Antibody Fv variants against the mercuric resistance operon regulatory protein

The binder covers a mostly helical surface of the mercuric resistance operon regulatory protein, where a small hydrophobic patch lies among charged side chains and acidic loops. Every structure and binding effect described here comes from a computational model, and experiments could show something different.

Target sequence: MTGMTIAGLAREGDVGVETIRYYQRRGLLDTPDRPINSGSGGGIRRYGPEDVRRLRFIRSAQGAGFTLEQIGELLALDATDDRARARELASERITVLDAKIEELERVRASLRHLAHECGNGSAGPCPILAAFDHA

Starting Fv: VH: EVQLVQSGAEVKKPGSSVKVSCKASGYTFSNSAISWVRQAPGQGLEWMGVIAPGYDYTNYAQKFQGRVTITADESTSTAYMELSSLRSEDTAVYYCARHKLYGSRRLKYWGQGTLVTVSS VL: NFMLTQPHSVSESPGKTVTISCTRSSGSFGKNPAQWYQQRPGSAPTTVIYENNERPSGVPDRFSGSIDSSSNSASLTISGLKTEDEADYYCQSRDSSTGYLVFGGGTKLTVL

A model of the two together, with the target as the first chain:
Amino acid sequence: MTGMTIAGLAREGDVGVETIRYYQRRGLLDTPDRPINSGSGGGIRRYGPEDVRRLRFIRSAQGAGFTLEQIGELLALDATDDRARARELASERITVLDAKIEELERVRASLRHLAHECGNGSAGPCPILAAFDHA
Amino acid sequence: EVQLVQSGAEVKKPGSSVKVSCKASGYTFSNSAISWVRQAPGQGLEWMGVIAPGYDYTNYAQKFQGRVTITADESTSTAYMELSSLRSEDTAVYYCARHKLYGSRRLKYWGQGTLVTVSS
Amino acid sequence: NFMLTQPHSVSESPGKTVTISCTRSSGSFGKNPAQWYQQRPGSAPTTVIYENNERPSGVPDRFSGSIDSSSNSASLTISGLKTEDEADYYCQSRDSSTGYLVFGGGTKLTVL
């Protein structure tokens, strides 16, 4: 097989085709040349397993909260094997994630308290619902 | 189409330096890495180092550490390889070659090569 | 210290099948796949196999690649050998410890 179409790549990466095109516009994924002399499919662009791995890397890093600009830097660091700078970027993200986890833990504790109060309350509005009336 | 066009052949004296250029076209220059590979007459391919343009990150083969400098100019989409303290064994064809950032280590696109001859 | 070892030369008759080996001194092709390049005299190398077994567009399907984890080797196989296949062939991979791209010593294929 000479590769997959953009729809095939989207399936392999569990994303929509428009997400792939967005990454291409942002310079994170290459747009392969159309095959000029192939005759097959009138020059349909083809993608391989290296494109799948890069797509999955981009998605994973974005899920960890890296910006698209930072993902571009991570790709460059992988190409040049700069482990020290890659560790710095990861450490910065871990610090941000730790702070967010702490905040989410506080929110979870507050909601547990409100849910307990709502379950034990008598007449009147549930504290959970009341808490969002002034948001 | 992707093209890598290198500067012309050079004749250098021992002890001098050479700077070979590699002008890229047909892709977003900062989204790929450029490696430099040389080949002495009758010999095999020898990787010298790589640059990721846009961030100027480099990695040099230990053999060339201290003698090679690889740079890039985004405004002209051109990579450069400078080799100093030239010796006769540095006579070779020098290639630039593009590979993708992340996961791919395939040198998919190659320049035409630049012959550097070091002789007295 | 990381090395890719290839035979210096191989030869075979037109129409036959030849296999060129490439053995890693350390690491695995599972983590750092093999690339194979063909180089004719006076020309820059071109890719014939990448990612151990992928064929670029335009490369005939008689070129194939494989790896063998027990011997820590990659192989380039050319079936239906043609005189135009006469060239030097290089395997290439990455040294995980340094990030260097490393080539094998090259194999001269002669088609008799």

Numbering is sequential along each chain and follows no antibody scheme. Binder residues carry the prefix VH or VL, and all others belong to the target. Each mutant is compared with the parent, the best design up to that point.

1. Changing Y to L at VH position 55 and G to K at VL position 99 is predicted to impair binding. In the parent, VH Y55 in CDR-H2 lies against target G72, E73 and A76 and hydrogen bonds to the backbone of E69 and E73, while VL G99 in CDR-L3 grazes D81. The mutant cannot be placed reliably on the target, so its contacts are unknown and neither change can be singled out.

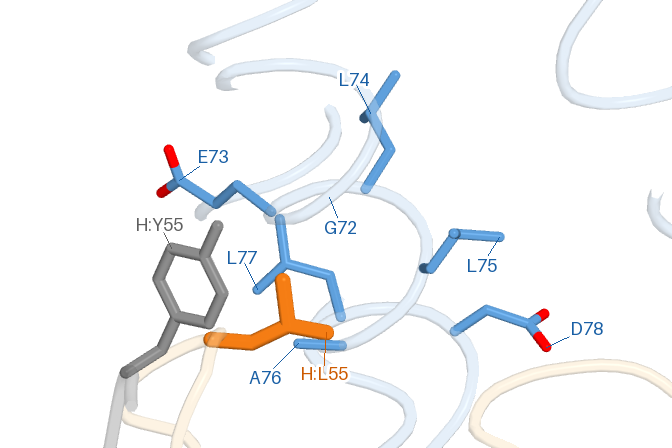
Y to L at VH position 55, with the mutant laid onto the parent's pose, shows the old side chain in gray, the new one in orange and target G72 to D78 in blue. Each close-up shows one of several predicted models, with close polar atoms joined by dashes; the text counts only contacts that most of the models share.

2. With Y to S at VH position 57, predicted affinity rises. The CDR-H2 tyrosine hydrogen bonds to target E73 and spreads over A76, L77 and T80. Serine keeps the T80 contact and hydrogen bonds to T80 and D82, suggesting that a short polar side chain suits the point where the helix runs into a loop. Elsewhere, VH K100 gives up its salt bridge to D51 and replaces VH R98 as the partner of D30. This mutant becomes the parent.

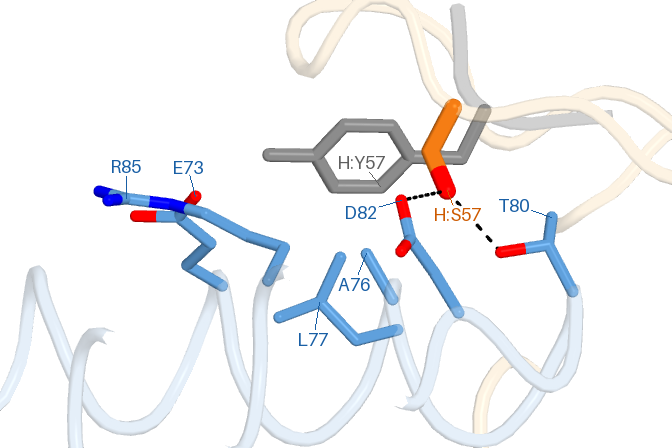
Y to S at VH position 57 is shown beside target E73, A76, L77, T80 and D82.

3. Y to S at VL position 100 leaves predicted affinity about the same. Neither side chain makes a lasting contact with the target from this CDR-L3 position, which probably explains why the ring is dispensable. The parent is kept.

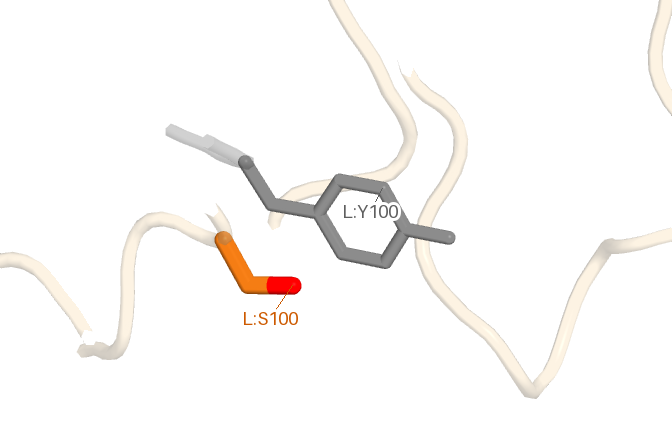
Y to S at VL position 100 has no target residue close enough to draw.

4. The mutant with V to T at VH position 50 and Y to S at VH position 55 scores below the parent. Threonine rests on target T80 just as valine does. Serine, however, reaches only E73, where the tyrosine also covers G72 and A76, and a backbone hydrogen bond between VH L101 and A79 disappears. Reduced coverage of the helix is a plausible cause, though the two changes are not separated.

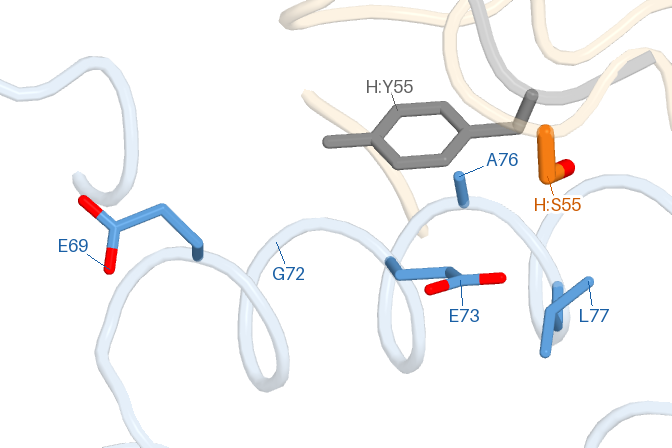
Y to S at VH position 55 is shown with target G72, E73 and A76.

5. Together, K to D at VH position 108 and Y to N at VL position 50 are predicted to improve binding. Neither the CDR-H3 site nor the VL framework site holds a steady target contact in parent or mutant, so direct contacts do not explain the gain. The effect may be indirect: VH L101 moves from target L75 to L29, D30 and R54, while VH K100 loses its salt bridge to E50. Both changes are carried forward.

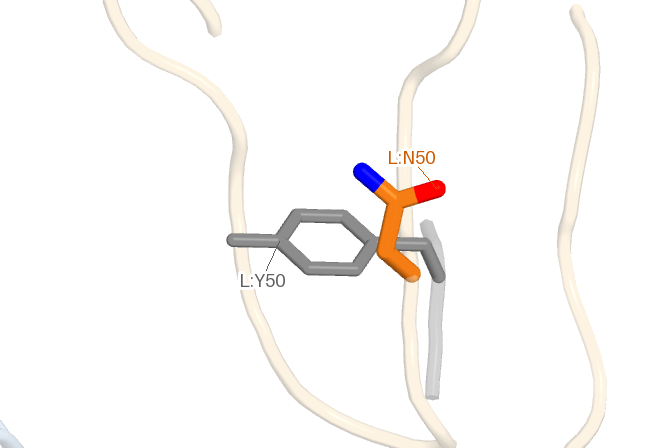
Y to N at VL position 50 appears with no target residue in drawing range.

6. With N to T at VH position 59 and E to N at VL position 51, predicted affinity falls sharply. Threonine preserves both the packing and the hydrogen bond that asparagine makes with the T80 backbone on the target. VL E51 in CDR-L2 forms a salt bridge with R53, despite sitting near the like charge of E50, whereas VL N51 only brushes R53. The lost charge pair is the likelier cause, although VL E54 picks up a bridge to R53 and neither change is tested alone.

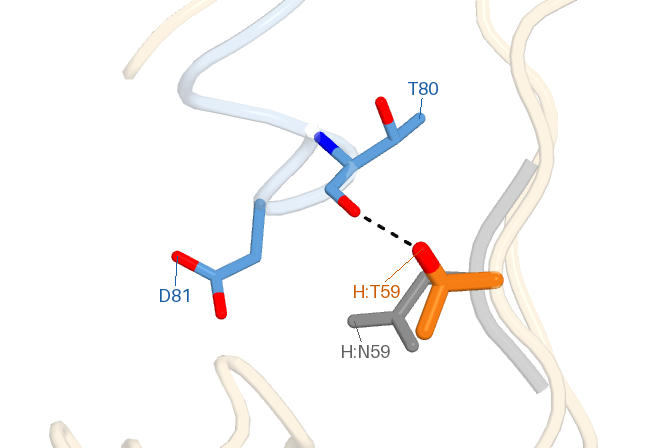
N to T at VH position 59 is shown next to target T80 and D81.

7. Changing H to Y at VH position 99 and L to G at VH position 101 is predicted to be helpful. The histidine has no stable partner, but tyrosine hydrogen bonds to target D78 and lies against A79. Glycine gives up the leucine's packing on L29, D30 and R54, and only skims R54 and D78. The pose shifts, restoring salt bridges from VH R98 to D30 and from VH K100 to E50, and bringing VH V50 against A79. A less bulky, more flexible CDR-H3 may permit this fit, but the credit belongs to the pair, and both changes pass into the parent.

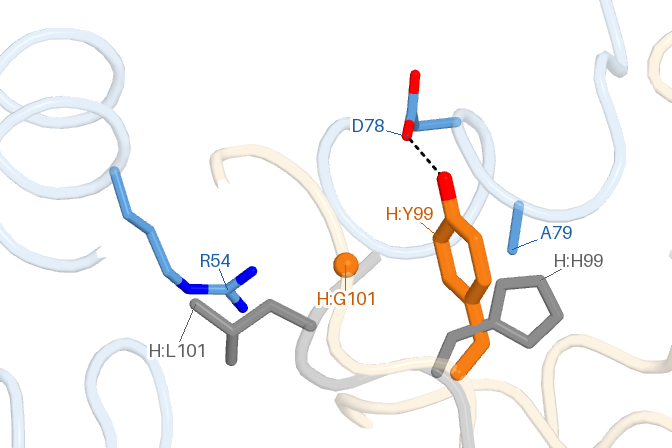
H to Y at VH position 99 and L to G at VH position 101 appear near target R54, D78 and A79, with the old binder laid onto the new pose.

8. Y to F at VH position 55 with K to R at VH position 100 scores level with the parent. Phenylalanine keeps target E73 and trades A76 for L77, R85 and L89. Arginine retains the salt bridge to D30, loses the one to E50, and gains packing and a backbone hydrogen bond at R54, whose charge it shares. Gains and losses may cancel, and neither change is kept.

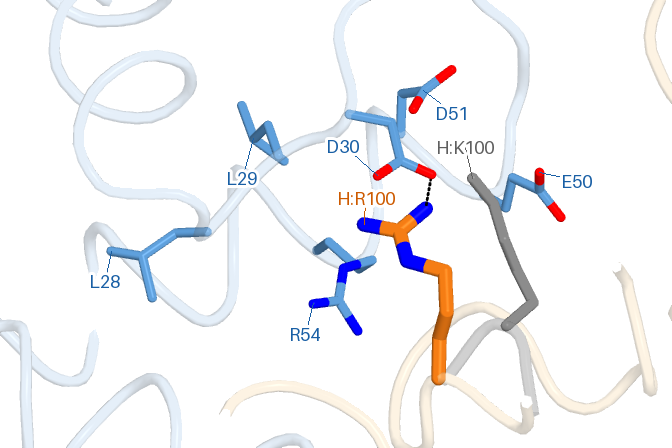
K to R at VH position 100 is shown among target D30, E50, D51 and R54.

9. Y to F at VH position 102 and S to G at VH position 104 are predicted to be harmless. Phenylalanine loses the tyrosine's contact with target R53 but still covers F57 and L75 and keeps the backbone hydrogen bond to R54. Glycine drops the serine's hydrogen bond to E50. Neither CDR-H3 hydroxyl appears essential, and the parent stands.

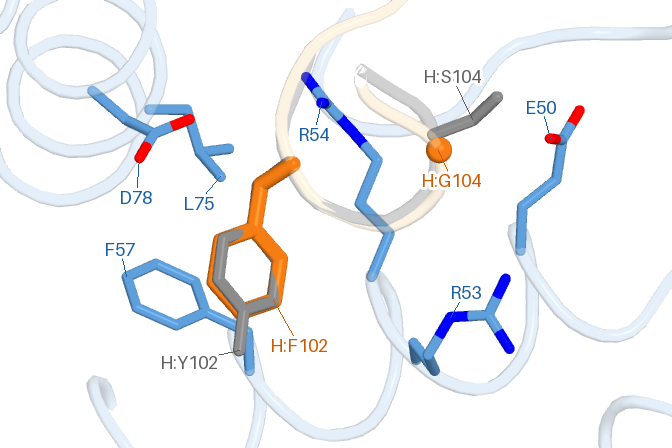
Y to F at VH position 102 and S to G at VH position 104 are shown with target E50, R53, R54, F57 and L75.

10. Predicted affinity falls with T to S at VH position 58 and G to K at VL position 99. Either residue at the VH site makes only glancing contact with target T80. Where glycine grazes A79 and D81, lysine presses on D81 and brings a positive charge near R83. The hydrogen bond from VH N59 to T80 and the salt bridge from VH R105 to D78 are lost. Mutant 1 shares this lysine, which casts suspicion on its bulk or charge without isolating it.

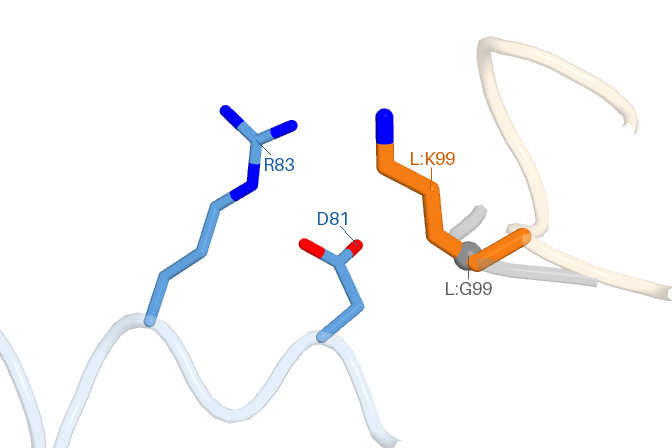
G to K at VL position 99 is shown beside target D81 and R83.

11. On its own, N to E at VH position 59 is predicted to be harmful. Glutamate still touches target T80 but loses the hydrogen bond to its backbone, and VL R94 loses its salt bridge to D81. A carboxylate cannot donate a hydrogen bond as the amide can, and its charge probably sits poorly beside this acidic loop.

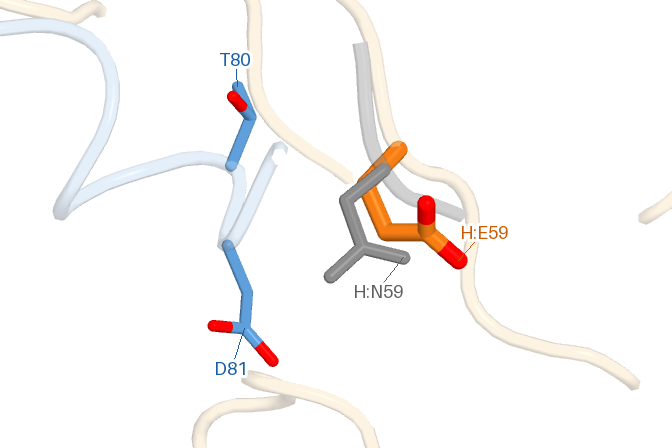
N to E at VH position 59 is shown with target T80 and D81.

12. Combining N to D at VH position 31 with G to W at VH position 103 is predicted to impair binding. In CDR-H1, aspartate stays against target G27 but lacks the asparagine's hydrogen bond to the R26 backbone. In CDR-H3, tryptophan exchanges the glycine's backbone hydrogen bond to R53 for packing on R54 and F57, while VH V50, VH Y99 and VH Y102 lose contacts. Either change could contribute.

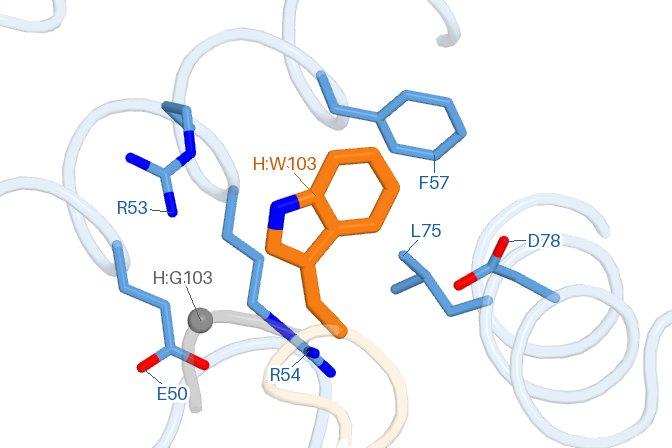
G to W at VH position 103 appears near target R53, R54 and F57, with the old binder laid onto the new pose.

13. Y to L at VH position 102 with S to Q at VL position 96 makes little difference to predicted affinity. Like tyrosine, leucine covers target F57 and L75, and it contacts D78 in place of R53. The VL residue hydrogen bonds to R83 through its backbone in both designs, which may explain the tolerance there. The parent is retained.

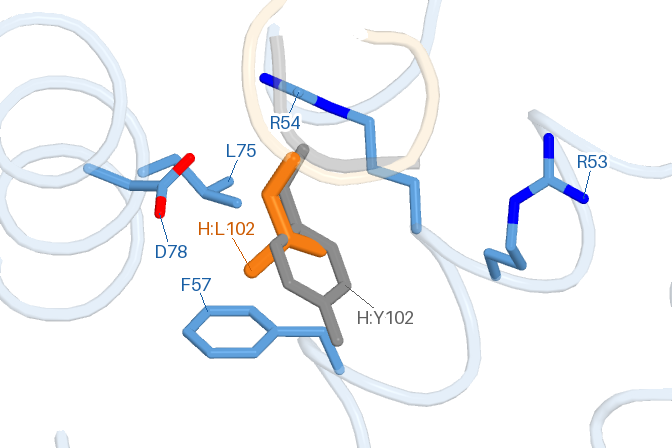
Y to L at VH position 102 is shown among target R53, R54, F57, L75 and D78.

14. Made alone, G to W at VH position 103 scores below the parent. The ring reaches target F57, but the backbone hydrogen bond to R53 is lost, along with the contacts of VH V50 with A79, VH Y99 with D78 and VH Y102 with R53. Tryptophan is thus enough to cause a predicted loss like that in mutant 12, probably because its bulk unseats the loop.

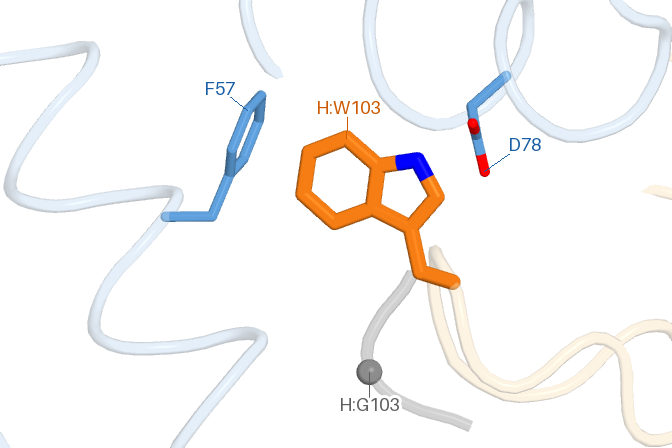
G to W at VH position 103 appears beside target F57 and D78, with the old binder laid onto the new pose.

15. The mutant with R to A at VH position 98 and R to I at VL position 55 scores far below the parent. Alanine removes the salt bridge to target D30, while either residue at the CDR-L2 site hardly reaches M1. The hydrogen bonds from VH S57 to D82 and from VH Y99 to D78 also go. VH R98 is the more obvious suspect, but mutant 2 loses the same bridge in an earlier pose and still scores above its parent, so loop support or the VL change may also matter.

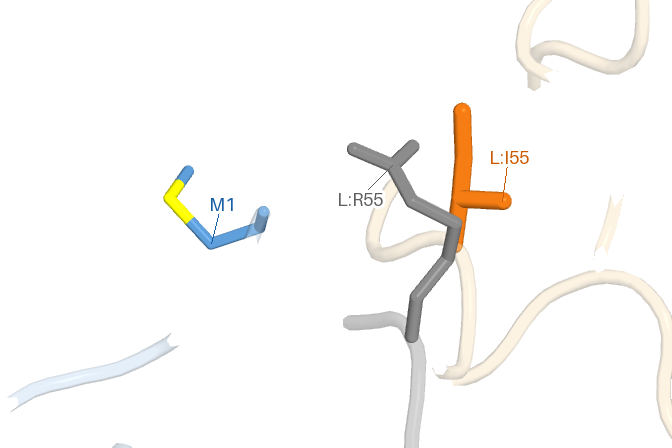
R to I at VL position 55 is shown with target M1.

16. Y to I at VH position 102 is predicted to be neutral. Isoleucine keeps the backbone hydrogen bond to target R54 and the packing on F57 and L75, exchanging R53 for D78. As with leucine, hydrophobic bulk seems sufficient without an aromatic ring. The change is not carried forward.

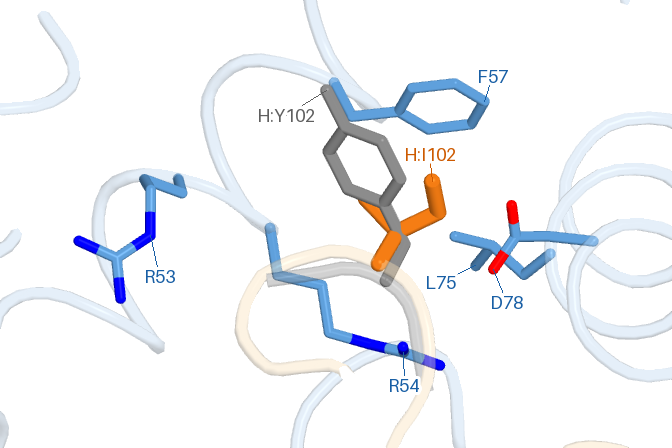
Y to I at VH position 102 is shown against target R53, R54, F57, L75 and D78.

17. With N to H at VL position 50 and T to N at VL position 98, predicted affinity holds steady. Histidine lies against target E50 and hydrogen bonds to it, where asparagine only skims E50 and R53. The CDR-L3 site stays at the fringe of D81. The added bond brings no evident net benefit, and the parent remains.

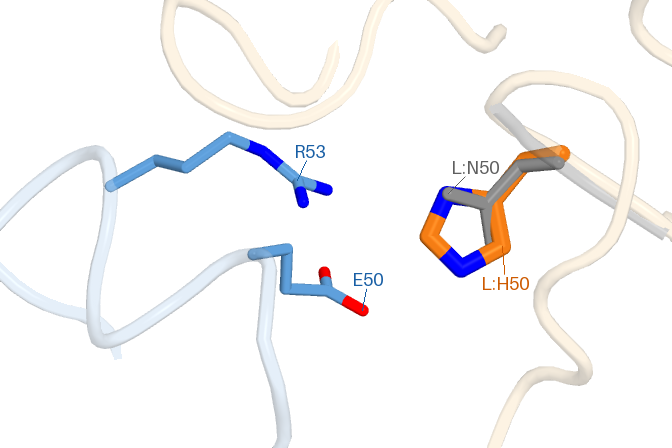
N to H at VL position 50 is shown near target E50 and R53.

The best design overall is mutant 7, which scores far above the start and has an interface predicted with moderate confidence. In VH it carries Y to S at position 57, H to Y at position 99, L to G at position 101 and K to D at position 108, and in VL it carries Y to N at position 50.

Final Fv: VH: EVQLVQSGAEVKKPGSSVKVSCKASGYTFSNSAISWVRQAPGQGLEWMGVIAPGYDSTNYAQKFQGRVTITADESTSTAYMELSSLRSEDTAVYYCARYKGYGSRRLDYWGQGTLVTVSS VL: NFMLTQPHSVSESPGKTVTISCTRSSGSFGKNPAQWYQQRPGSAPTTVINENNERPSGVPDRFSGSIDSSSNSASLTISGLKTEDEADYYCQSRDSSTGYLVFGGGTKLTVL

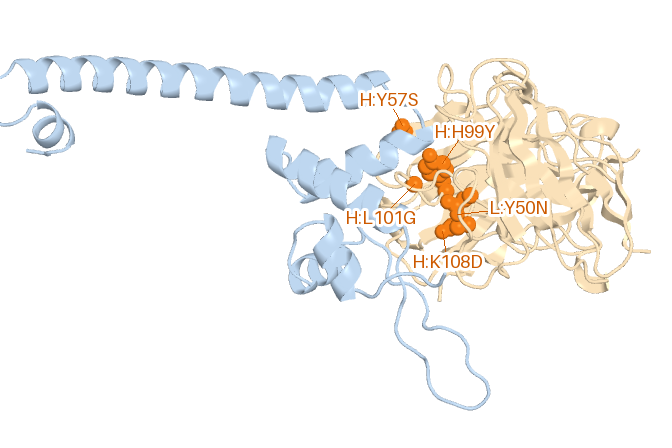
The whole final complex shows the target in pale blue and the binder in pale orange, with side chains that differ from the start as orange spheres.

Against this target, the predictions favor an interface carried mainly by CDR-H2 and CDR-H3. In CDR-H2 they prefer an aromatic ring at VH position 55 against the helix around target E73, a small hydroxyl side chain at VH position 57 for T80 and D82, and a neutral hydrogen bond donor at VH position 59. The hydrophobic patch at target F57 and L75 accepts Y, F, L or I at VH position 102. Tyrosine at VH position 99 is favored together with glycine at VH position 101, although its hydrogen bond to D78 is often lost at no predicted cost. VH D108 and VL N50 are likewise supported only as a pair.

Around this core, the modelled interface matches charges, with VH R98, VH K100, VH R105, VH R106 and VL R94 facing target D30, E50, D78 and D81, and VL E51 and VL E54 beside R53. The predictions argue most directly against tryptophan in place of VH G103 and glutamate at VH position 59. On the less certain evidence of paired changes, they also disfavor lysine at VL position 99, loss of the ring at VH position 55, and removal of the charge at VH R98 or VL E51.